# Reshaping a minibinder interface against a DUF2730 domain-containing protein

The target is a DUF2730 domain-containing protein, represented by this sequence: MDIDMLIRAGQFVFTIAVGMFSIATARKASSKADAEALAKRLNSQDARILTLEQQLLHMPDSHQMSELAGDMKAIKAELAGVARELAPLARSVDRINDYLLNARAQ

The starting design is a minibinder of 82 residues: SEFVERALRGLDEAEAAIRASGDDSEEAREAIRQLEAFKRQTRRLEAQEAVFDANAERLLRLLRAAGASPEEVERVRRLLLD

Predicted structure:
């Protein structure tokens, strides 16, 4: 499973979580727009990581550059962990959505 | 970030609604566990965004120290932080 698919699963899960709230406020009417903005933010994080990696490839080697590259590897590993933990949650989205819709109907 | 705070508030409110319903079925307990897992992963993502921003700022400082023009530094800043 590649990192792009795991990040997409995480973005889907966040979008569903935001969209599942039926709160009697003006923000209920905008929940789809907010969910789309969150998904866009998650997509841009992946693009930001790639951009930083590309900048690192074109920099002269130095101790500070080596430290920055190491920190970027740690960020990628942690983000992969987040995506991996969200994958089972994405598979259960229909059950969560059904439960919350039934709870709201009561 | 505002979007992360909204997502966490929404997950908190869903959990509170389940708890207030008095439903102690296995379905309710599983939904709460999954909402808590969502909150944990949302917080981890927010923490990683903060760590990325700190490293992007460090890259910009290194670019300036290496003599990059202010225009090149601003271009990279927009790519990484906007």
């Amino acid at each position: 499973m590649d990192i792009d698919m795991l990040i997409r699963a995480g973005q889907f899960v966040f979008t569903i979580a935001v969209g599942m709230f039926s709160i009697a406020t003006a923000r209920k009417a905008s929940s789809k727009a907010d969910a789309e903005a969150l998904a866009k933010r998650l997509n841009s994080q992946d693009a930001r990581i790639l951009t930083l990696e590309q900048q690192l490839l074109h920099m002269p080697d130095s101790h500070q550059m080596s430290e920055l590259a190491g920190d970027m590897k740690a960020i990628k590993a942690e983000l992969a962990g987040v995506a991996r933990e969200l994958a089972p949650l994405a598979r259960s989205v229909d059950r969560i959505n059904d439960y919350l819709l039934n709870a709201r109907a009561q | 970030s505002e979007f992360v705070e909204r997502a966490l508030r929404g997950l908190d409110e869903a959990e509170a609604a389940i708890r207030a319903s008095g439903d102690d079925s296995e379905e309710a307990r599983e939904a709460i566990r999954q909402l808590e897992a969502f909150k944990r992963q949302t917080r981890r993502l927010e923490a990683q965004e903060a760590v990325f921003d700190a490293n992007a700022e460090r890259l910009l400082r290194l670019l300036r120290a290496a003599g990059a023009s202010p225009e090149e530094v601003e271009r990279v800043r927009r790519l990484l932080l906007d």

The site is mostly helical. The binder's long second helix runs between two stretches of the target, one including Arg41, Arg48 and Leu52, the other extending from Gln64 to Tyr99 and mixing acidic with hydrophobic side chains. The first helix reaches target Ala37 and Leu38, and the third lies against target Thr51, Leu52 and Gln55.

All structures and binding effects described here are computed, not measured. In each round, a script makes substitutions in the parent sequence, meaning the best binder so far, and the variant is compared with that parent.

## The middle of the long helix

Round 1 tests p.Glu13Asp + p.Phe52Met. Binder Glu13 only grazes target Phe21, whereas binder Phe52 nestles among target Arg48, Ile49, Leu52 and Met72. Binding is expected to stay about the same, and the parent sequence is kept. Binder Met52 fills much the same space, exchanging target Met72 for Ile75, which suggests that a flexible hydrophobic chain can stand in for the ring.

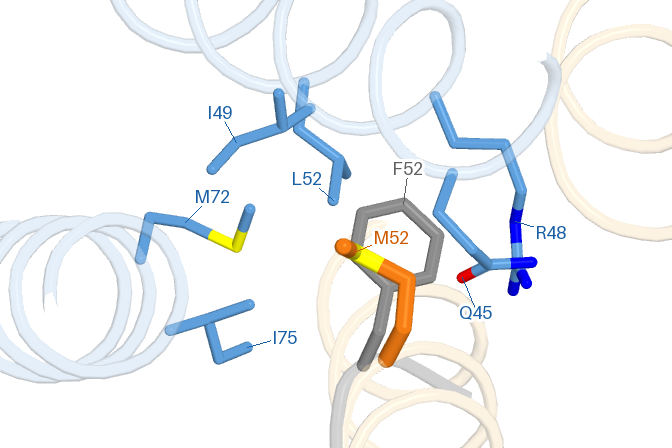
The p.Phe52Met site, with the old side chain in gray, the new one in orange, and target residues including Arg48, Ile49, Leu52, Met72 and Ile75 in blue. Throughout, dashed lines are the polar contacts of just the one model drawn; only those that persist from model to model count as bonds in the text.

Round 2 introduces p.Arg9Glu + p.Glu49Leu. Binder Arg9, in the first helix, has no lasting partner, while binder Glu49 lies against target Arg41 and forms a salt bridge with it. The pair is expected neither to help nor to hurt, so it is not carried forward. The binder adopts a different pose, with its Leu49 against target Leu79 and its Glu9 free. Hydrophobic packing may offset the lost charge pair, although the rearrangement makes that uncertain.

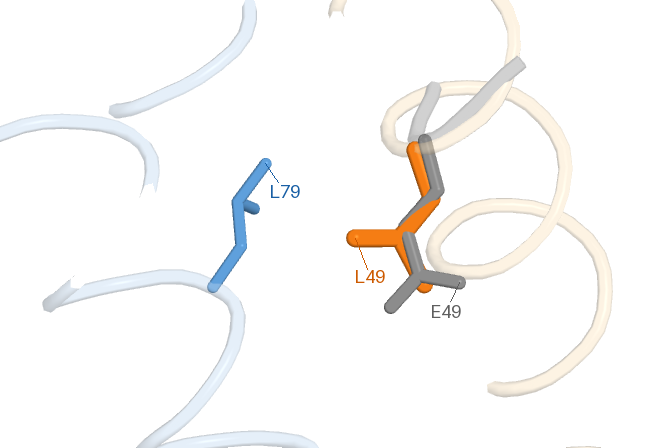
The p.Glu49Leu substitution and target Leu79, with the parent overlaid on the variant's pose.

In round 3, the substitutions are p.Gln41Met + p.Leu63Phe. Binder Gln41 rests on target Glu85 and Leu86, and binder Leu63, toward the end of the long helix, meets target Met59. Little change in binding is expected, and the parent stays. Binder Met41 touches target Val82 and Glu85, binder Phe63 still meets target Met59, and binder Arg44 gains a salt bridge to target Glu85. Both positions seem able to accept another uncharged side chain.

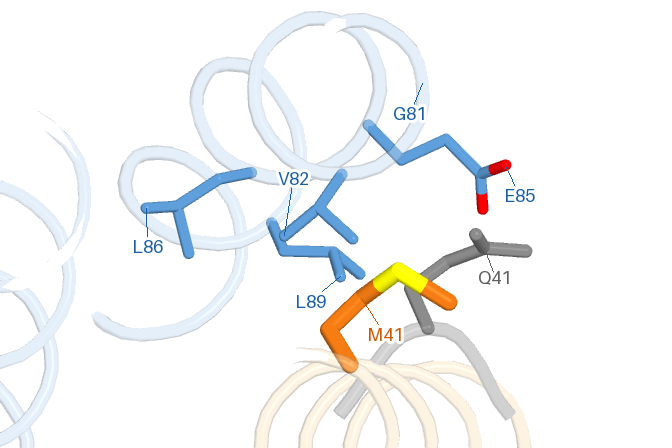
The p.Gln41Met substitution with target Val82, Glu85, Leu86 and Leu89.

Round 4 combines p.Ala28Trp + p.Leu45Ile + p.Phe52Glu, all in the long helix. Binder Ala28 touches target Tyr99, binder Leu45 touches target Leu42, and binder Phe52 occupies the patch around target Ile49 and Leu52. The combination is expected to hurt and is dropped. No reliable bound arrangement emerges. Burying a carboxylate where phenylalanine and methionine both fit is a plausible cost, but the bulky tryptophan or the branched isoleucine could also contribute.

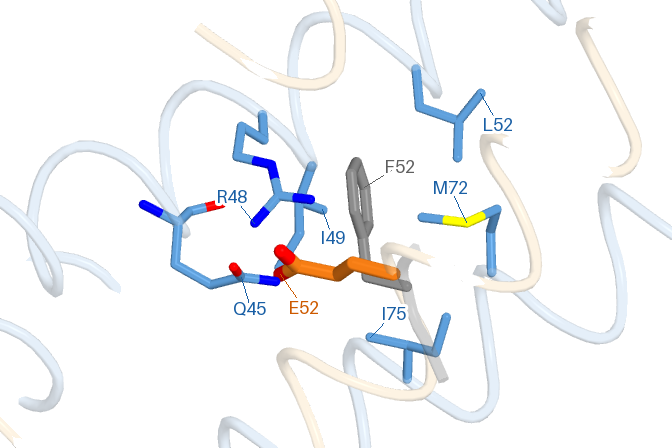
The p.Phe52Glu substitution drawn on the parent's pose, among target Arg48, Ile49, Leu52, Met72 and Ile75.

## The first helix and its adjoining loop

Round 5 makes p.Glu13Met + p.Asp23Pro. Binder Glu13 has its glancing contact with target Phe21, and binder Asp23, in the loop, hydrogen-bonds to target Tyr99. These changes are expected to hurt, leaving the parent in place. The variant's position on the target is uncertain. Proline cannot make aspartate's side-chain hydrogen bond and also restricts the backbone, either of which might matter, though the methionine's effect cannot be separated.

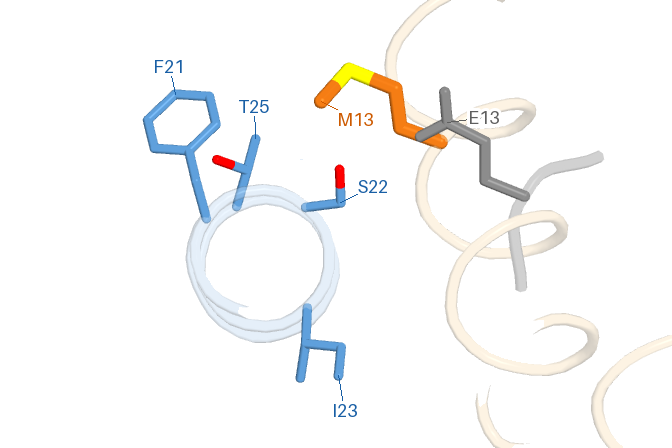
The p.Glu13Met substitution with target Phe21, Ser22, Ile23 and Thr25.

Round 6 pairs p.Ala14Met + p.Gln41Arg. Binder Ala14 just reaches target Leu100, and binder Gln41 lies on target Glu85 and Leu86. This pair is expected to hurt and is set aside, with no dependable model of its contacts. Arginine might seem a natural partner for target Glu85, but it would also bring a charge close to hydrophobic Leu86. Crowding by the methionine is another possibility.

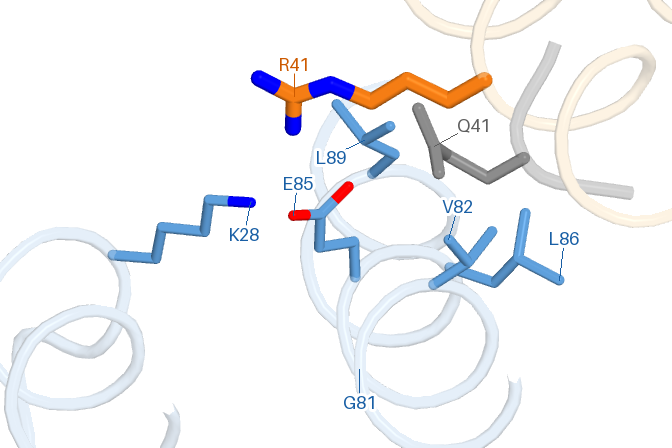
The p.Gln41Arg substitution with target Lys28, Val82, Glu85, Leu86 and Leu89.

Round 7 brings p.Val4Tyr + p.Ala7Gln + p.Leu11Ala to the first helix, where none of the old residues touches the target consistently. Together they are expected to help greatly, and the variant becomes the parent sequence.

Binder Tyr4 now lies against target Arg41, binder Gln7 brushes target Asp34 and Ala37, and binder Ala11 has no steady partner. Elsewhere, binder Phe38 gains target Leu38, while binder Ala31 leaves target Tyr99. An aromatic ring offers a broad surface to an arginine side chain, so the tyrosine may usefully extend the interface. Its share of the gain is not isolated, however.

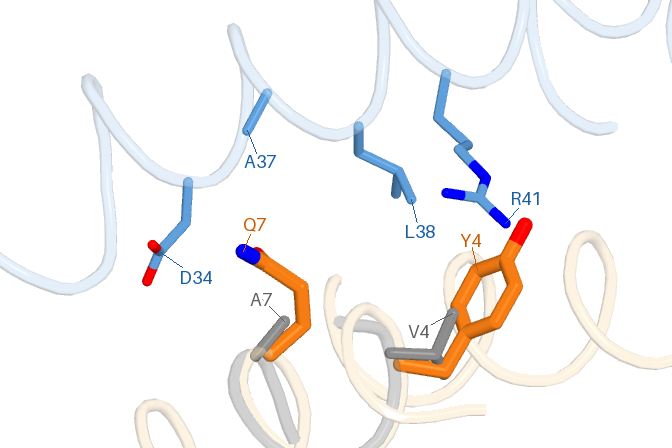
The p.Val4Tyr + p.Ala7Gln substitutions with target Asp34, Ala37, Leu38 and Arg41, the parent overlaid on the variant's pose.

## The third helix and the target's acidic stretch

Round 8 tries p.Glu27Val + p.Leu80Gly. Binder Glu27 has no stable contact in this parent. Binder Leu80, in the third helix, sits against target Thr51 and Leu52, and its backbone hydrogen-bonds to target Arg48. The substitutions are expected to hurt and are not kept. Binder Val27 reaches target Tyr99, and binder Gly80 retains the backbone bond but loses the packing. That loss, perhaps with glycine's tendency to loosen helices, probably outweighs the new contact.

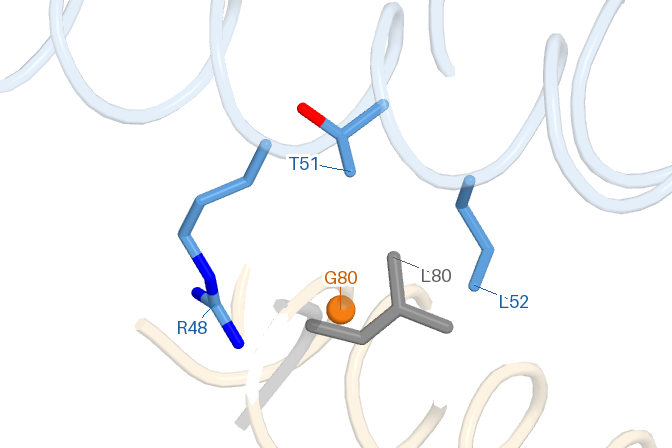
The p.Leu80Gly substitution with target Arg48, Thr51 and Leu52.

Round 9 examines p.Ala17Trp + p.Arg58Asp. Binder Ala17, in the first helix, has no regular partner, while binder Arg58 lies along target Leu68 and forms a salt bridge with target Asp71. The pair is expected to hurt badly, so the parent stands. In an altered pose, binder Trp17 and Asp58 only skim target Thr15 and Leu56, respectively. Reversing a charge that faces an acidic surface likely causes repulsion, and the tryptophan's bulk may add to the disruption.

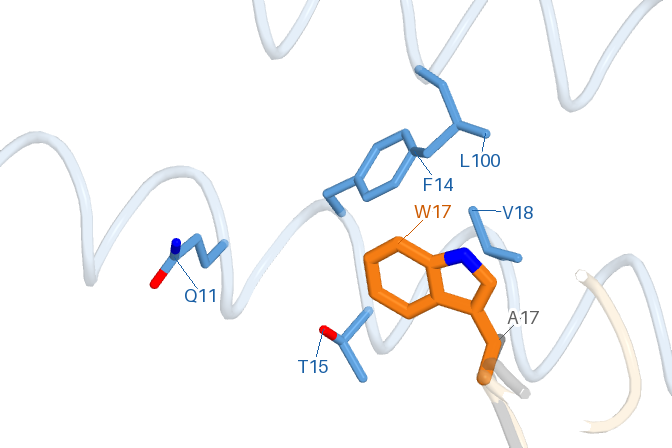
The p.Ala17Trp substitution with target Gln11, Phe14, Thr15, Val18 and Leu100, the parent overlaid on the variant's pose.

Round 10 replaces two arginines through p.Arg44Lys + p.Arg75Leu. Binder Arg44 forms a salt bridge with target Glu78 and leans on target Val82, and binder Arg75, in the third helix, lightly touches target Gln55. The change is expected to hurt severely and is discarded. No trustworthy pose is available to explain why. Lysine preserves the charge, so arginine's reach and flat hydrogen-bonding group may matter at position 44, unless the cost comes from position 75.

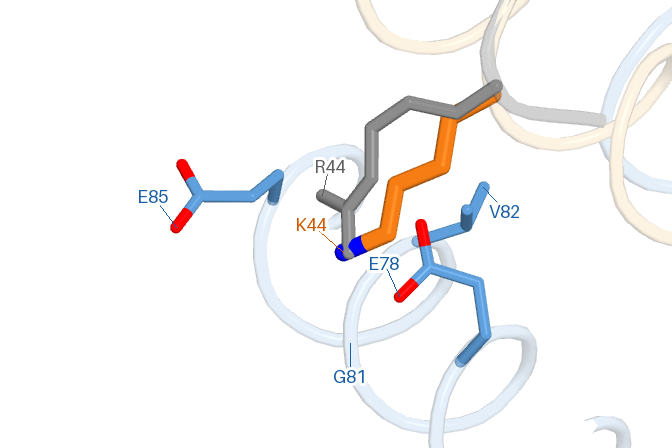
The p.Arg44Lys substitution drawn on the parent's pose, with target Glu78, Gly81, Val82 and Glu85.

Round 11 applies p.Leu45Arg + p.Arg58Lys. In this parent, binder Leu45 contacts target Arg41 and Leu42, and binder Arg58 contacts target Leu68 and Asp71. Expected to hurt greatly, the substitutions are left behind, and the complex cannot be modelled with confidence. Arginine at position 45 would put a positive charge in a packed spot beside target Arg41, a likely penalty. The lysine may also pair less well with target Asp71.

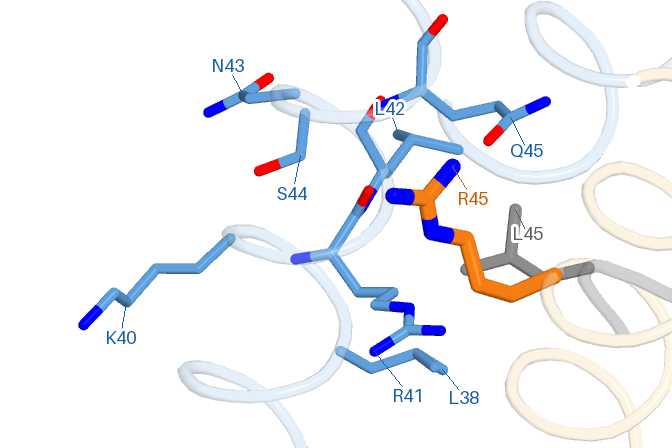
The p.Leu45Arg substitution drawn on the parent's pose, with target Leu38, Arg41, Leu42 and Gln45.

Round 12 tests p.Arg44Phe + p.Leu63Met. Binder Arg44 engages target Glu78 and Val82, and binder Leu63 rests on target Met59. This is expected to hurt, and the parent is retained. The binder shifts, placing its Phe44 against target Leu42 and Asp46 and leaving its Met63 in faint contact with target Met65. Phenylalanine cannot form a salt bridge, and together with round 10 this suggests a preference for arginine at position 44.

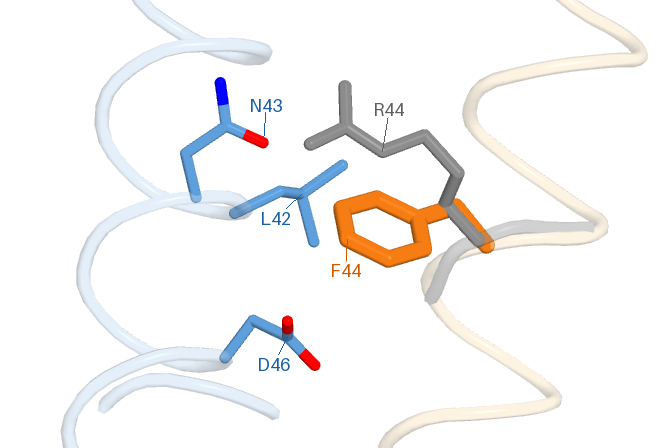
The p.Arg44Phe substitution with target Leu42, Asn43 and Asp46, the parent overlaid on the variant's pose.

## Around target Leu38, Leu86 and Met59

Round 13 introduces p.Phe38Leu + p.Gln41Val, about a turn apart on the long helix. Binder Phe38 touches target Leu38, and binder Gln41 touches target Glu85 and Leu86. The pair is expected to help and enters the parent sequence.

Binder Leu38 meets target Ala35, Leu38 and Leu89, while binder Val41 keeps the glutamine's partners. Binder Glu30 and Gln34 gain packing against target Ile96 and Ser92, respectively, and binder Arg40 forms a salt bridge with target Glu85, although binder Leu45 loses target Leu42. A compact hydrophobic residue may suit target Leu86 better than an amide does, but either substitution could supply the gain.

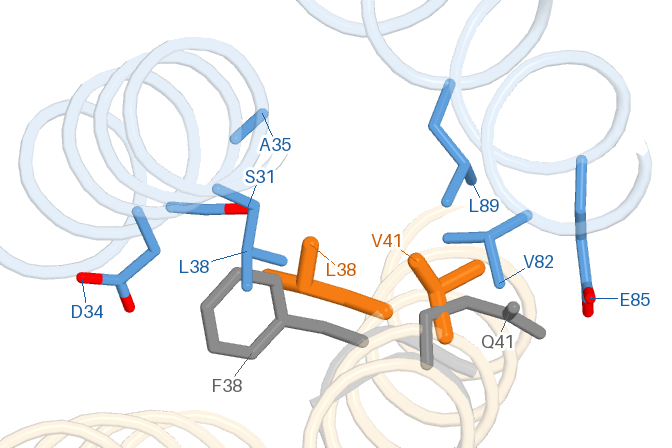
The p.Phe38Leu + p.Gln41Val substitutions with target Ala35, Leu38, Val82, Glu85 and Leu89.

Round 14 makes p.Val41Glu + p.Leu59Ile. Binder Val41 sits on target Glu85 and Leu86, and binder Leu59 on target Met59 and Leu68. The result is expected to hurt a great deal, so neither substitution is kept. No convincing pose is found. Glutamate would probably repel target Glu85, and the arginine variant of round 6 fits the idea that position 41 disfavors either charge. Isoleucine's branching near the backbone could also disturb packing.

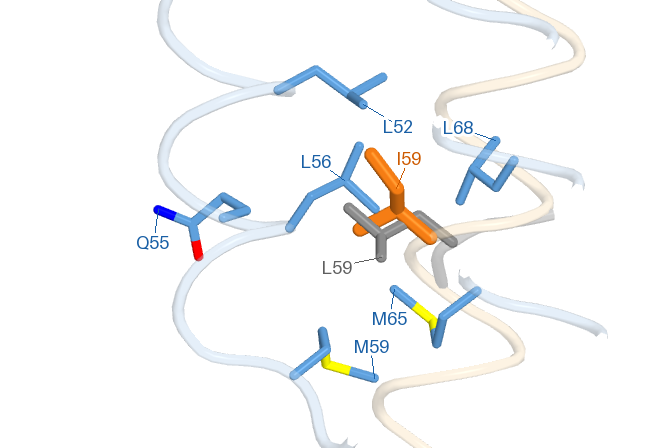
The p.Leu59Ile substitution drawn on the parent's pose, with target Leu52, Gln55, Met59 and Leu68.

Round 15 combines p.Phe3Asp + p.Leu63Met. Binder Phe3, early in the first helix, covers target Ala37, Leu38 and Arg41, and binder Leu63 touches target Met59. These substitutions are expected to help, and both pass into the parent sequence.

Binder Asp3 only grazes target Arg41, while binder Met63 stays on target Met59. Binder Ile18, Asp23 and Ala28 pick up target Tyr99. Meanwhile, binder Gln7 loses a hydrogen bond to the backbone of target Asp34, and binder Glu30 and Gln34 give up the packing gained in round 13. These mixed changes do not clearly explain the improvement.

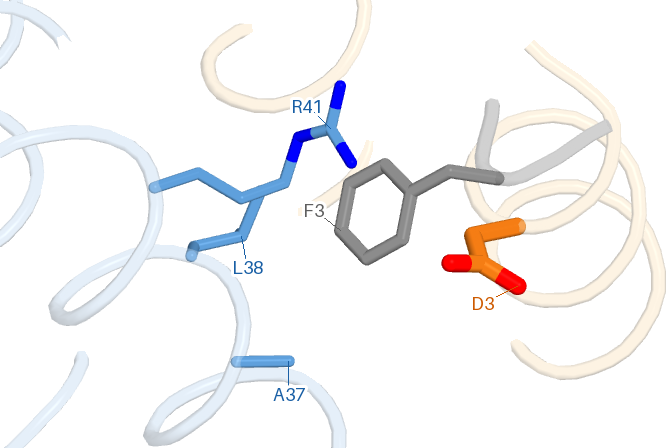
The p.Phe3Asp substitution with target Ala37, Leu38 and Arg41.

Round 16 tries p.Asp3Phe + p.Leu38Phe. In this parent, binder Asp3 has marginal contact with target Arg41, as does binder Leu38 with target Leu38 and Leu89. The pair is expected to help and is carried forward.

Binder Phe3 again covers target Ala37, Leu38 and Arg41, and binder Phe38 spreads across target Ala33, Asp34, Ala35, Leu38 and Val93. Binder Gln7 regains its bond to the target backbone, binder Arg9 hydrogen-bonds to target Ser31, and binder Ala31 replaces Gln34 against target Ile96. Binder Ile18 and Ala28 lose target Tyr99. The rings plausibly fill this surface better, but each was earlier removed in a favorable pair, so their value may depend on the surrounding sequence.

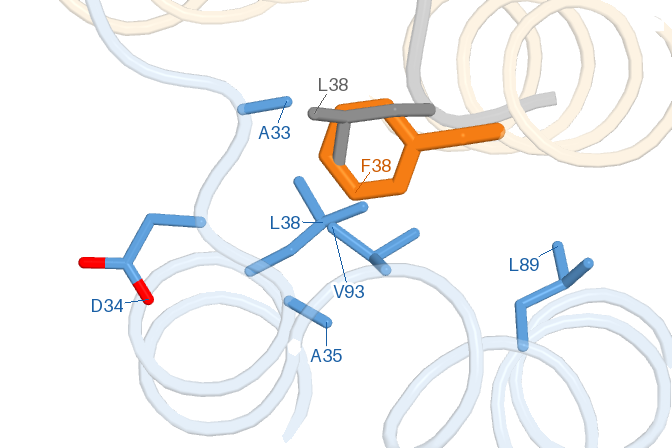
The p.Leu38Phe substitution with target Ala33, Asp34, Ala35, Leu38, Leu89 and Val93.

## The interface as a whole

The best design overall comes from round 16 and is predicted to bind far better than the start. It carries p.Val4Tyr + p.Ala7Gln + p.Leu11Ala + p.Gln41Val + p.Leu63Met.

Its sequence is: SEFYERQLRGADEAEAAIRASGDDSEEAREAIRQLEAFKRVTRRLEAQEAVFDANAERLLRLMRAAGASPEEVERVRRLLLD

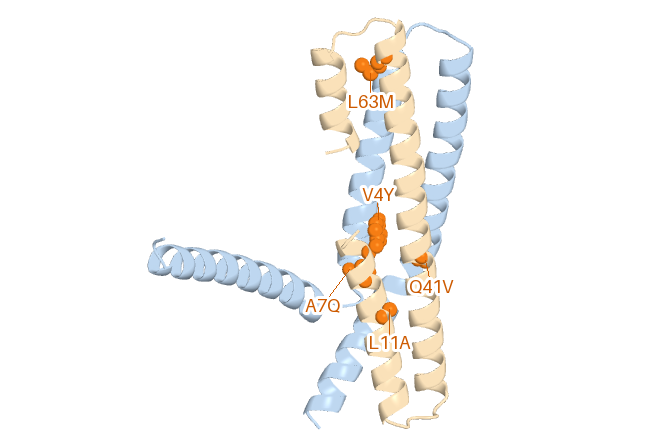
The whole final complex, with the target in pale blue, the binder in pale orange, and side chains that differ from the start as orange spheres.

The predictions favor a hydrophobic face along the binder's long helix: phenylalanine or leucine at 38, an uncharged residue such as valine at 41, leucine at 45 and 59, phenylalanine or methionine at 52, and a nonpolar chain such as methionine at 63. Complementary charges border that face, with binder Arg44 meeting target Glu78 and Glu85, binder Arg58 meeting target Asp71, and binder Glu49 and Asp53 meeting target Arg41 and Arg48. Of these, binder Glu49 appears replaceable.

Beyond the long helix, the favored design places binder Phe3 and Tyr4 against target Arg41, binder Gln7 at the backbone of target Asp34, binder Asp23 at target Tyr99, and binder Leu80 on target Thr51 and Leu52.

Because substitutions are tested in groups, each positional preference is an inference. With that caution, the predictions favor avoiding charge at binder positions 41, 45 and 52, proline at 23, glycine at 80, and replacement of the arginines at 44 and 58, even by lysine.